# Minibinder substitutions against a YhbY family RNA-binding protein

The target is a YhbY family RNA-binding protein from the DPANN group, or possibly one domain of it.

Target sequence: MNLFAAKFQIGKQGVTDGVINSLNNAMKSHRQVRVSVLKSATRNREELKKIAENLKNKIKYKTSCRVIGYTIILIKTK

Starting minibinder: SKFKEKLEELFDEGMASFEEFVDEIIEEDEDADEEIEELALTMAQAMKEHAEEIGEELGEEDEEEMEEIIEEMVQAFLEEAREYARRARRRHQ

Predicted complex (target, then binder):
Amino acid sequence: MNLFAAKFQIGKQGVTDGVINSLNNAMKSHRQVRVSVLKSATRNREELKKIAENLKNKIKYKTSCRVIGYTIILIKTK
Amino acid sequence: SKFKEKLEELFDEGMASFEEFVDEIIEEDEDADEEIEELALTMAQAMKEHAEEIGEELGEEDEEEMEEIIEEMVQAFLEEAREYARRARRRHQ
Repeated sequence: MNLFAAKFQIGKQGVTDGVINSLNNAMKSHRQVRVSVLKSATRNREELKKIAENLKNKIKYKTSCRVIGYTIILIKTK
Repeated sequence: SKFKEKLEELFDEGMASFEEFVDEIIEEDEDADEEIEELALTMAQAMKEHAEEIGEELGEEDEEEMEEIIEEMVQAFLEEAREYARRARRRHQ
């Protein structure tokens, strides 16, 4: 099984429609996704929390969302 | 050392998050072994990347020692996470 085939990254441009579309497409067949927040986007913890909340709110699936370091993990619920 | 202390904090946060995720996953799908293993590996990689960044920020000069400490933490996390998953499965069977 190719559990790590797709990487999702948040860079200088932040949470773009392209990232959201890619996440929505991947979550059609994967219950969990990993999103790396690059240094070019932020290393501020408050901004990181806003990015995670933004992703959670904009993707079309209901998810549980947790942050480890500067990696956001989203898992579909229900 | 300060590096080891920060990795202990990271380990504790990682385990707490893993346990919460596993409890949620099993409640929805009692046959979720592959998803839980995928989660453990995903979280271990995220923790490794953050530990490397901590070492950079602290200016650790002994890269070989730093890599050994990080690998020890990663393996300990995987062992603890897999043990937790086994216990959580038994509770639902």

All structures and binding effects described here are computed, and none has been measured.

## The second helix and target Arg34

The first candidate has glutamine in place of the binder's Thr42, which rests against target Arg34. It is predicted to bind worse than the starting design, the initial reference. Gln42 forms a hydrogen bond to Arg34, but binder Leu41 loses target Phe4. A compact side chain may fit here better than a long, flexible one.

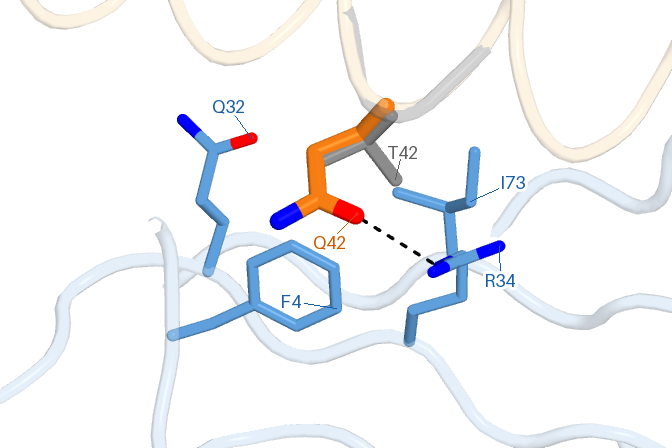
Glutamine in place of Thr42 near target Phe4, Gln32 and Arg34, with the old side chain gray, the new one orange and target residues blue. Here and below, any dashes link polar atoms that lie close in one sampled model; a bond that most other predictions lack is treated as absent in the text.

The next candidate has methionine in place of Ile25, lysine in place of Gln45 and tyrosine in place of Ala46. Ile25 grazes target Arg31 and Ile75, Gln45 grazes Arg34, and Ala46 sits against Ile68 and Thr71. Binding is far less likely, by the model, and no reliable pose emerges. Tyrosine may overfill the alanine's space, and lysine may repel Arg34.

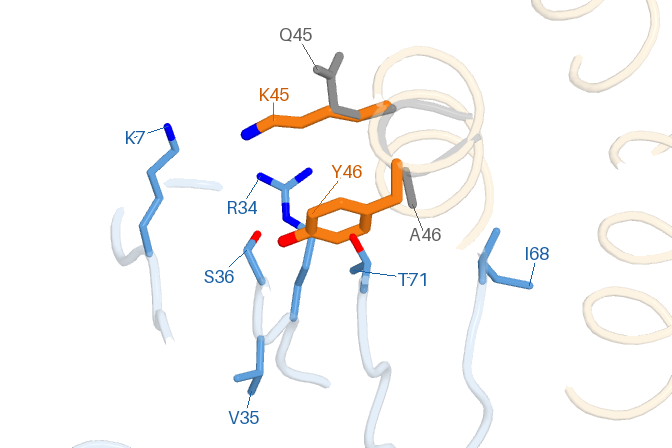
Tyrosine in place of Ala46 and lysine in place of Gln45, laid onto the earlier pose near target Arg34, Ile68 and Thr71.

## Around target Arg66 and Gln32

Glutamate in place of Ser17, isoleucine in place of Glu20, asparagine in place of Phe21 and isoleucine in place of Glu35 come together. On the target, Ser17 brushes Arg66 and Ile68, Glu20 pairs with Arg66, Phe21 covers Ser64, Arg66, Ile73 and Ile75, and Glu35 engages Arg31 and Gln32. Predicted binding is far worse, with no dependable placement. Losing a hydrophobic anchor along with salt bridges could explain this.

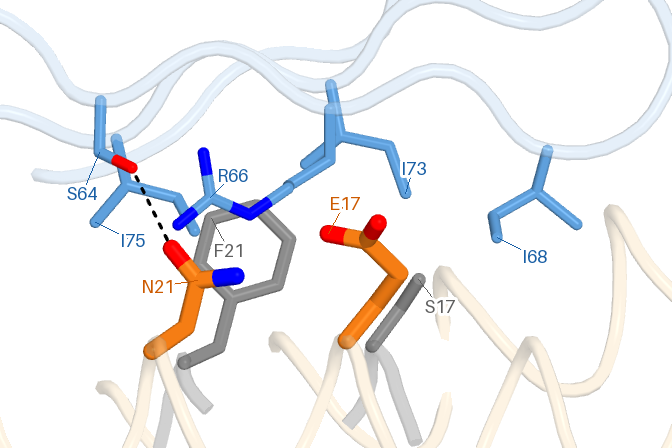
Asparagine in place of Phe21 and glutamate in place of Ser17, with target Arg66, Ile68, Ile73 and Ile75.

Another candidate carries arginine in place of Glu24, lysine in place of Glu38 and threonine in place of Ala46. Glu24 bonds to target Ser64 and Arg66, Glu38 lies against Leu3 and Gln32, and Ala46 meets Ile68 and Thr71. It is far less likely to bind, by the model, and its position is uncertain. The charge reversals probably suit this arginine-rich surface poorly.

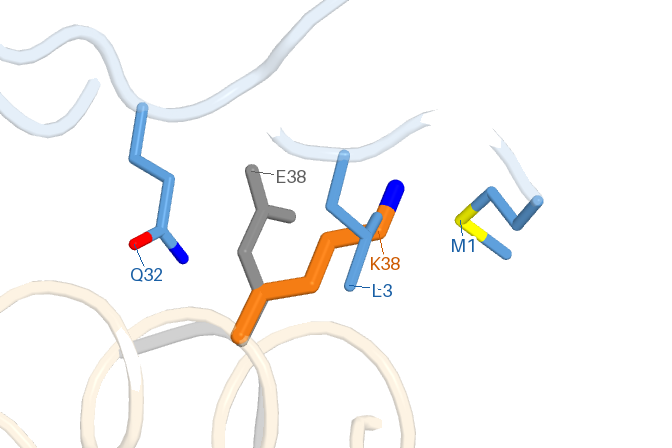
Lysine in place of Glu38, laid onto the earlier pose near target Met1, Leu3 and Gln32.

Tyrosine in place of Leu10 and methionine in place of Asp29 alter slight contacts with target Ile68 and Arg31, respectively, while aspartate in place of Glu38 shortens the side chain beside Leu3 and Gln32. The combination is predicted to bind far worse. Without a trustworthy pose, the contacts offer no explanation.

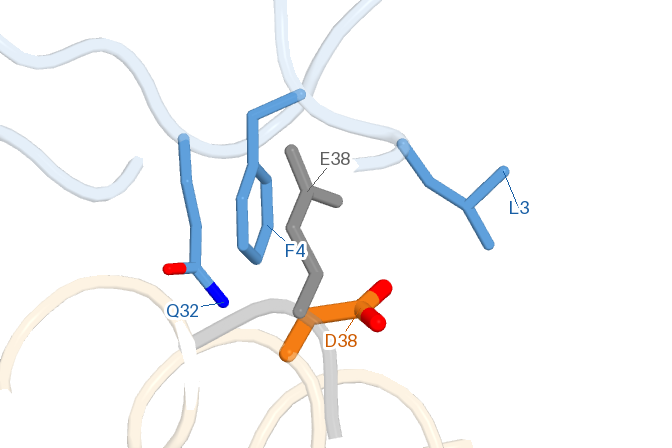
Aspartate in place of Glu38, with target Leu3, Phe4 and Gln32.

The following candidate has tyrosine in place of Phe21, aspartate in place of Glu28 and lysine in place of Leu41. Phe21 covers the target's Ile73 and Ile75, Glu28 reaches Arg31, Thr77 and the Lys78 backbone, and Leu41 touches Phe4. The model finds binding far less likely and settles on no pose. The tyrosine hydroxyl may be hard to bury, although the other substitutions could matter as much.

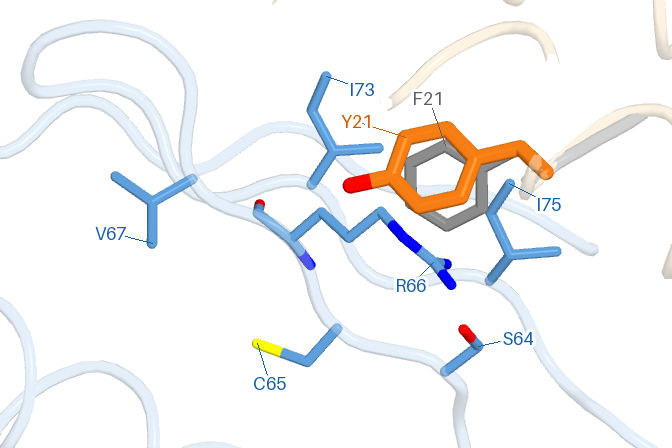
Tyrosine in place of Phe21, laid onto the earlier pose near target Ser64, Arg66, Ile73 and Ile75.

## Target Arg31 and Ile75

Leucine in place of Glu28, phenylalanine in place of Leu39 and aspartate in place of Glu53 are tested next. Glu28 forms a salt bridge with target Arg31, Leu39 contacts Ile75, and Glu53 meets Lys39 and pairs with Arg43. This candidate is predicted to bind worse. Phe39 spreads across target Arg66, Ile73 and Ile75, while binder Phe21 loses Arg66 and Ile73, suggesting that the rings compete. Leu28 and Asp53 make no lasting contact.

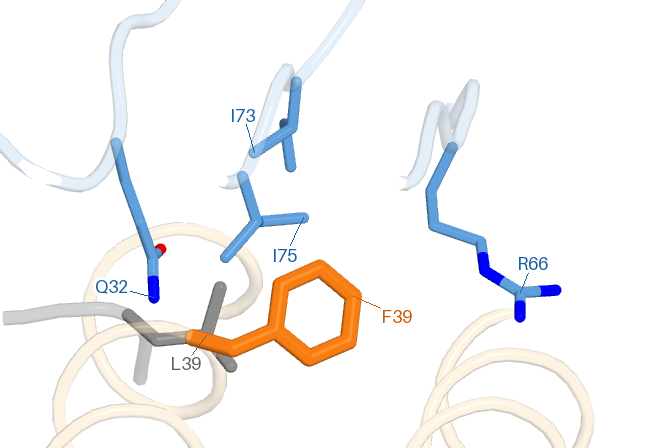
Phenylalanine in place of Leu39, with target Gln32, Arg66, Ile73 and Ile75.

Leucine in place of Glu35 removes a residue that forms a salt bridge with target Arg31 and a backbone hydrogen bond to Gln32. The candidate is more likely to bind, by the model, and becomes the reference. Leu35 lies against Arg31, binder Asp29 now pairs with that arginine, and binder Leu39 gains target Gln32 and Ile73. Leucine plausibly suits the hydrocarbon stem of Arg31 while a neighbor satisfies its charge.

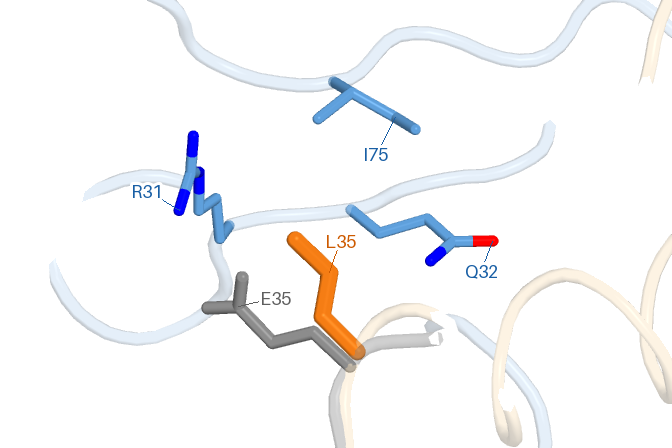
Leucine in place of Glu35, with target Arg31, Gln32 and Ile75.

On this background come tyrosine in place of Phe21, glutamine in place of Glu24 and isoleucine in place of Glu38. Phe21 and Glu24 both contact target Ser64 and Arg66, and Glu38 now touches Phe4, Gln32 and the Ala5 backbone. Binding is predicted to be far worse, and the pose is unresolved. Tyrosine again accompanies a large loss, but removing the acid that pairs with Arg66 may also contribute.

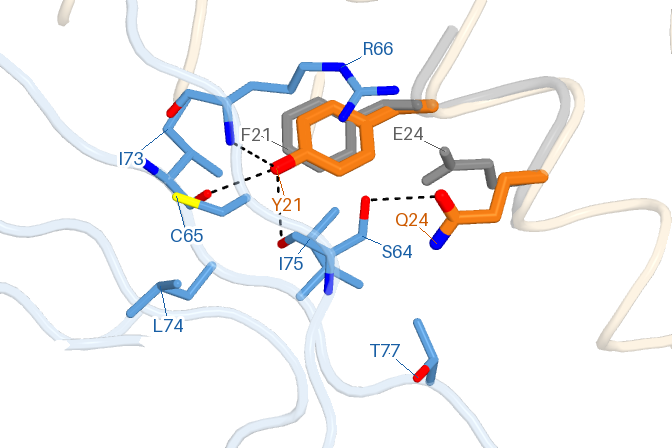
Tyrosine in place of Phe21 and glutamine in place of Glu24, with target Ser64, Arg66, Ile73 and Ile75.

## Target Phe4 and the strand surface

Phenylalanine in place of Gln45 changes a residue that only skims target Arg34. The candidate is about as likely to bind, by the model, and the reference stays. The ring settles against Arg34, so an added contact need not bring a predicted gain.

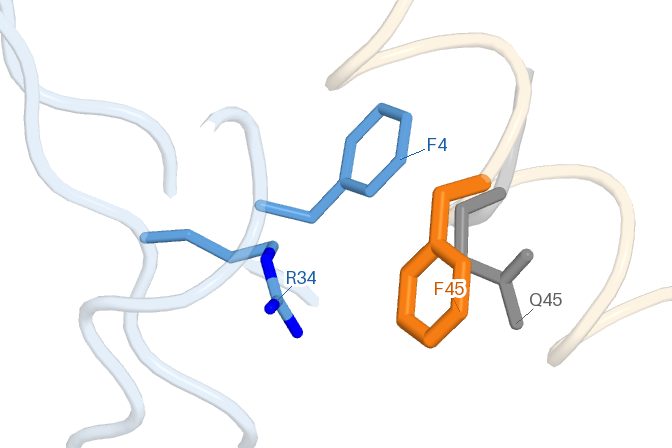
Phenylalanine in place of Gln45, with target Phe4 and Arg34.

The next candidate combines leucine in place of Phe21, leucine in place of Glu38, aspartate in place of Glu53 and glycine in place of Glu72. On the target, Phe21 covers Ser64, Arg66, Ile73 and Ile75, Glu38 bonds to the Ala5 backbone, and Glu53 pairs with Arg43, while binder Glu72 has no lasting contact. It is predicted to bind worse. Leu21 keeps Arg66 and Ile75, Leu38 retains only nonpolar contacts, and Asp53 seems too short to reach Arg43. The lost polar interactions may account for the decline.

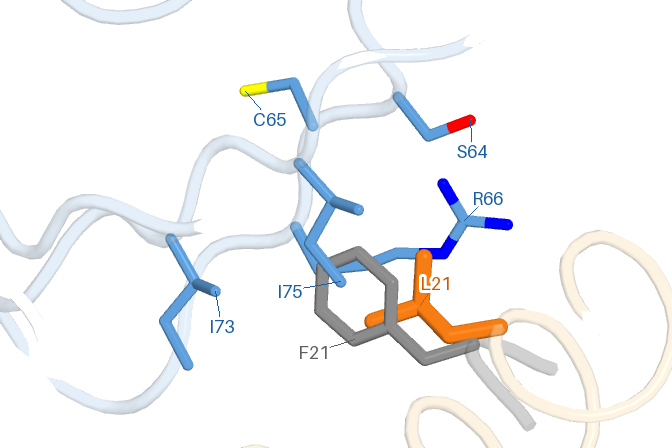
Leucine in place of Phe21, with target Ser64, Arg66, Ile73 and Ile75.

The second helix then receives tyrosine in place of Leu41, tryptophan in place of Met43, tyrosine in place of Met47 and isoleucine in place of His50. The original residues meet target Phe4, Ile73 (faintly), Ile68, and the Gly69–Tyr70 loop, respectively. By the model, binding is far less likely, with no credible arrangement. So many large rings may hold the helix away from the target.

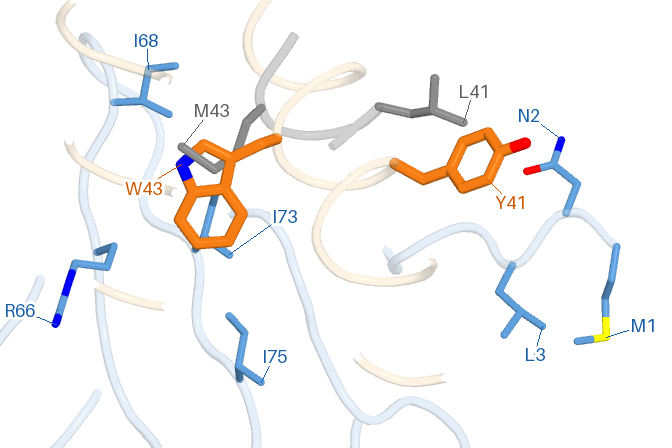
Tryptophan in place of Met43 and tyrosine in place of Leu41, with target Leu3, Arg66, Ile68 and Ile73.

Leucine in place of Phe21 returns, with histidine in place of Leu41, alanine in place of Gln45 and aspartate in place of Glu49. Phe21 covers the target strands, Leu41 touches target Phe4, and Gln45 and Glu49 graze Arg34 and Lys7, respectively. The candidate is predicted to bind better, and all four substitutions enter the reference. Leu21 holds Arg66 and Ile75, His41 and Ala45 both meet Phe4, and Asp49 is free. Binder Ser17, Met43 and Ala46 gain target Arg66, Ile73 and Ile68. Smaller side chains may let the helices sit closer, though no substitution is isolated.

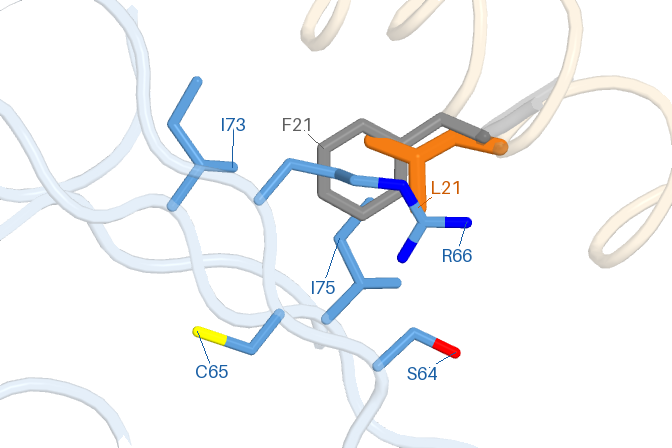
Leucine in place of Phe21, beside target Ser64, Cys65, Arg66, Ile73 and Ile75.

## The binder loop and its flanking helices

Valine in place of Ser17, glutamate in place of Asp29 and leucine in place of Glu38 follow. Ser17 touches target Arg66, Asp29 pairs with Arg31, and Glu38 lies along Phe4 and Ala5 and hydrogen-bonds to Gln32. This candidate is less likely to bind, by the model. Val17 and Glu29 keep their partners, but Leu38 cannot supply the hydrogen bond. Binder His41 loses target Phe4, and binder Met43 loses Ile68 and Ile73, suggesting a looser second helix.

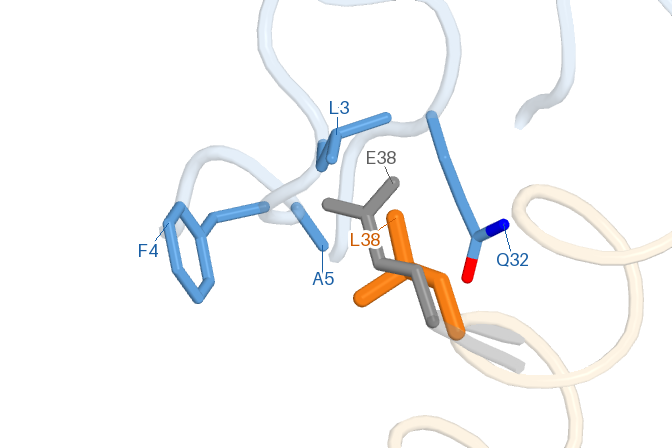
Leucine in place of Glu38, with target Leu3, Phe4, Ala5 and Gln32.

Asparagine in place of Leu10 and aspartate in place of Glu13 change residues that brush target Ile68, while proline in place of Leu35 alters the contact with Arg31. The prediction is far worse binding. Pro35 still touches Arg31 and makes a backbone hydrogen bond to Gln32, but binder Glu38 and His41 lose target Phe4. Proline may disturb the second helix, and a polar residue at position 10 may weaken the fold.

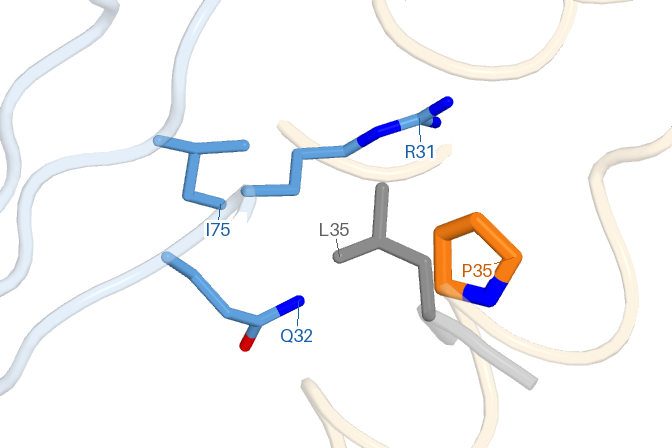
Proline in place of Leu35, with target Arg31, Gln32 and Ile75.

Glutamate in place of Asp29, alone, lengthens the acid paired with target Arg31. It is predicted to bind worse. The salt bridge survives, and binder Leu39 loses target Gln32, but the contacts give no clear cause.

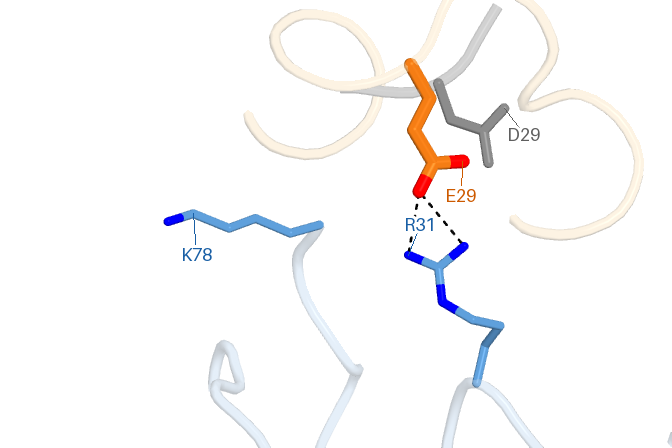
Glutamate in place of Asp29, with target Arg31 and Lys78.

Another candidate has glycine in place of Leu35, phenylalanine in place of Glu38, aspartate in place of Thr42 and glycine in place of Glu53. On the target, Leu35 meets Arg31, Glu38 and Thr42 hydrogen-bond to Gln32, Thr42 also touches Ala5, Arg34 and Ile73, and Glu53 pairs with Arg43. Binding becomes far less likely, by the model. The binder adopts a different pose, with Phe38 and Asp42 at target Arg66, probably because several anchors vanish together.

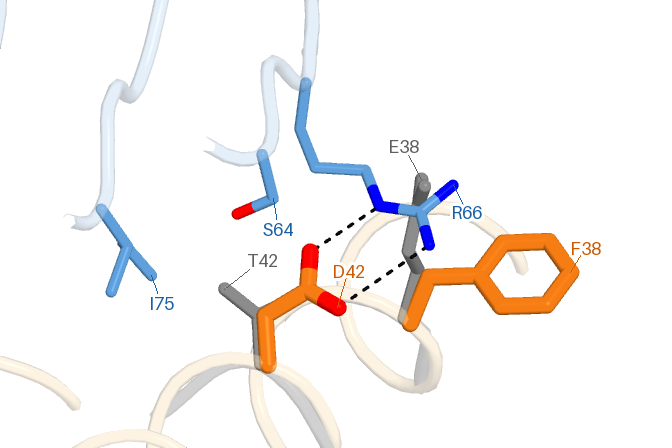
Aspartate in place of Thr42 and phenylalanine in place of Glu38, with the old binder laid onto the new pose near target Ser64, Arg66 and Ile75.

Alanine in place of Gly14, glutamate in place of Asp29 and glycine in place of Glu72 are then combined. Gly14 grazes target Ile68, Asp29 pairs with Arg31, and Glu72, in the binder's third helix, has no lasting contact. The candidate is predicted to bind far better and becomes the reference. These positions keep much the same contacts. Elsewhere, binder Glu38 trades target Gln32 for Leu3, and binder Met43 gains Arg66 as Ser17 and Glu20 release it. The contacts do not explain so large a gain. Since Glu29 alone was unfavorable, its companions or the combination probably matter, perhaps because alanine stabilizes the first helix.

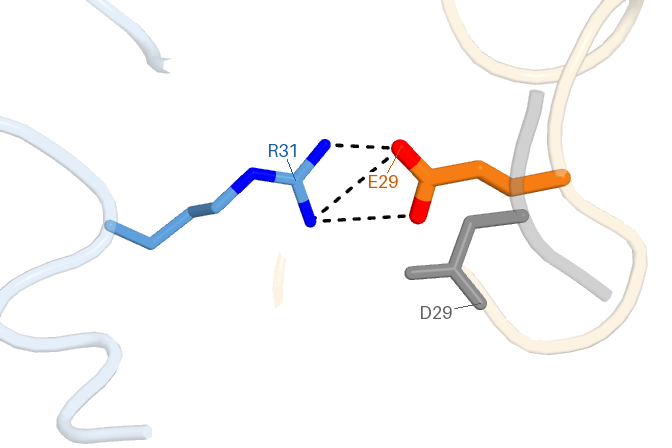
Glutamate in place of Asp29, with target Arg31.

## The interface as a whole

This last reference is the best design overall, predicted to bind far better than the start, with a confidently modelled interface. It carries Ala14, Leu21, Glu29, Leu35, His41, Ala45, Asp49 and Gly72.

Final sequence: SKFKEKLEELFDEAMASFEELVDEIIEEEEDADELIEELAHTMAAAMKDHAEEIGEELGEEDEEEMEEIIEGMVQAFLEEAREYARRARRRHQ

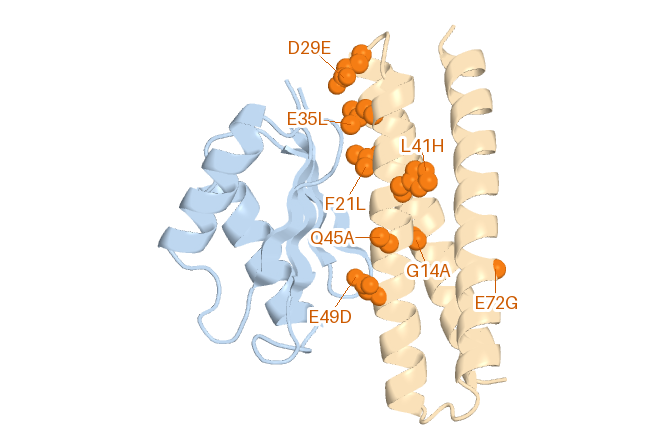
The final complex, with the target pale blue, the binder pale orange and side chains that differ from the start as orange spheres.

The predictions favor moderately sized hydrophobic side chains over the target's strands, with binder Leu21 and Leu39 at Ile75, Met43 and a small Ala46 at Ile68, and Leu35 along Arg31. Compact Thr42 fits among target Gln32, Arg34 and Ile73, and binder His50 covers the Gly69–Tyr70 loop.

Around this core, they favor acids facing the target's arginines: Glu24 at Arg66, an acid at position 29 for Arg31, and Glu53, long enough to reach Arg43. Binder Glu38, beside target Leu3 and Phe4, also appears worth keeping, since every candidate replacing it is predicted to bind worse.

The predictions disfavor glutamine at binder position 42, polar side chains at 21, proline or glycine at 35, added bulk at 39, 43 or 46, and positive charge at 24 or 38. Apart from the glutamine, these cautions rest on combined substitutions, so each is tentative.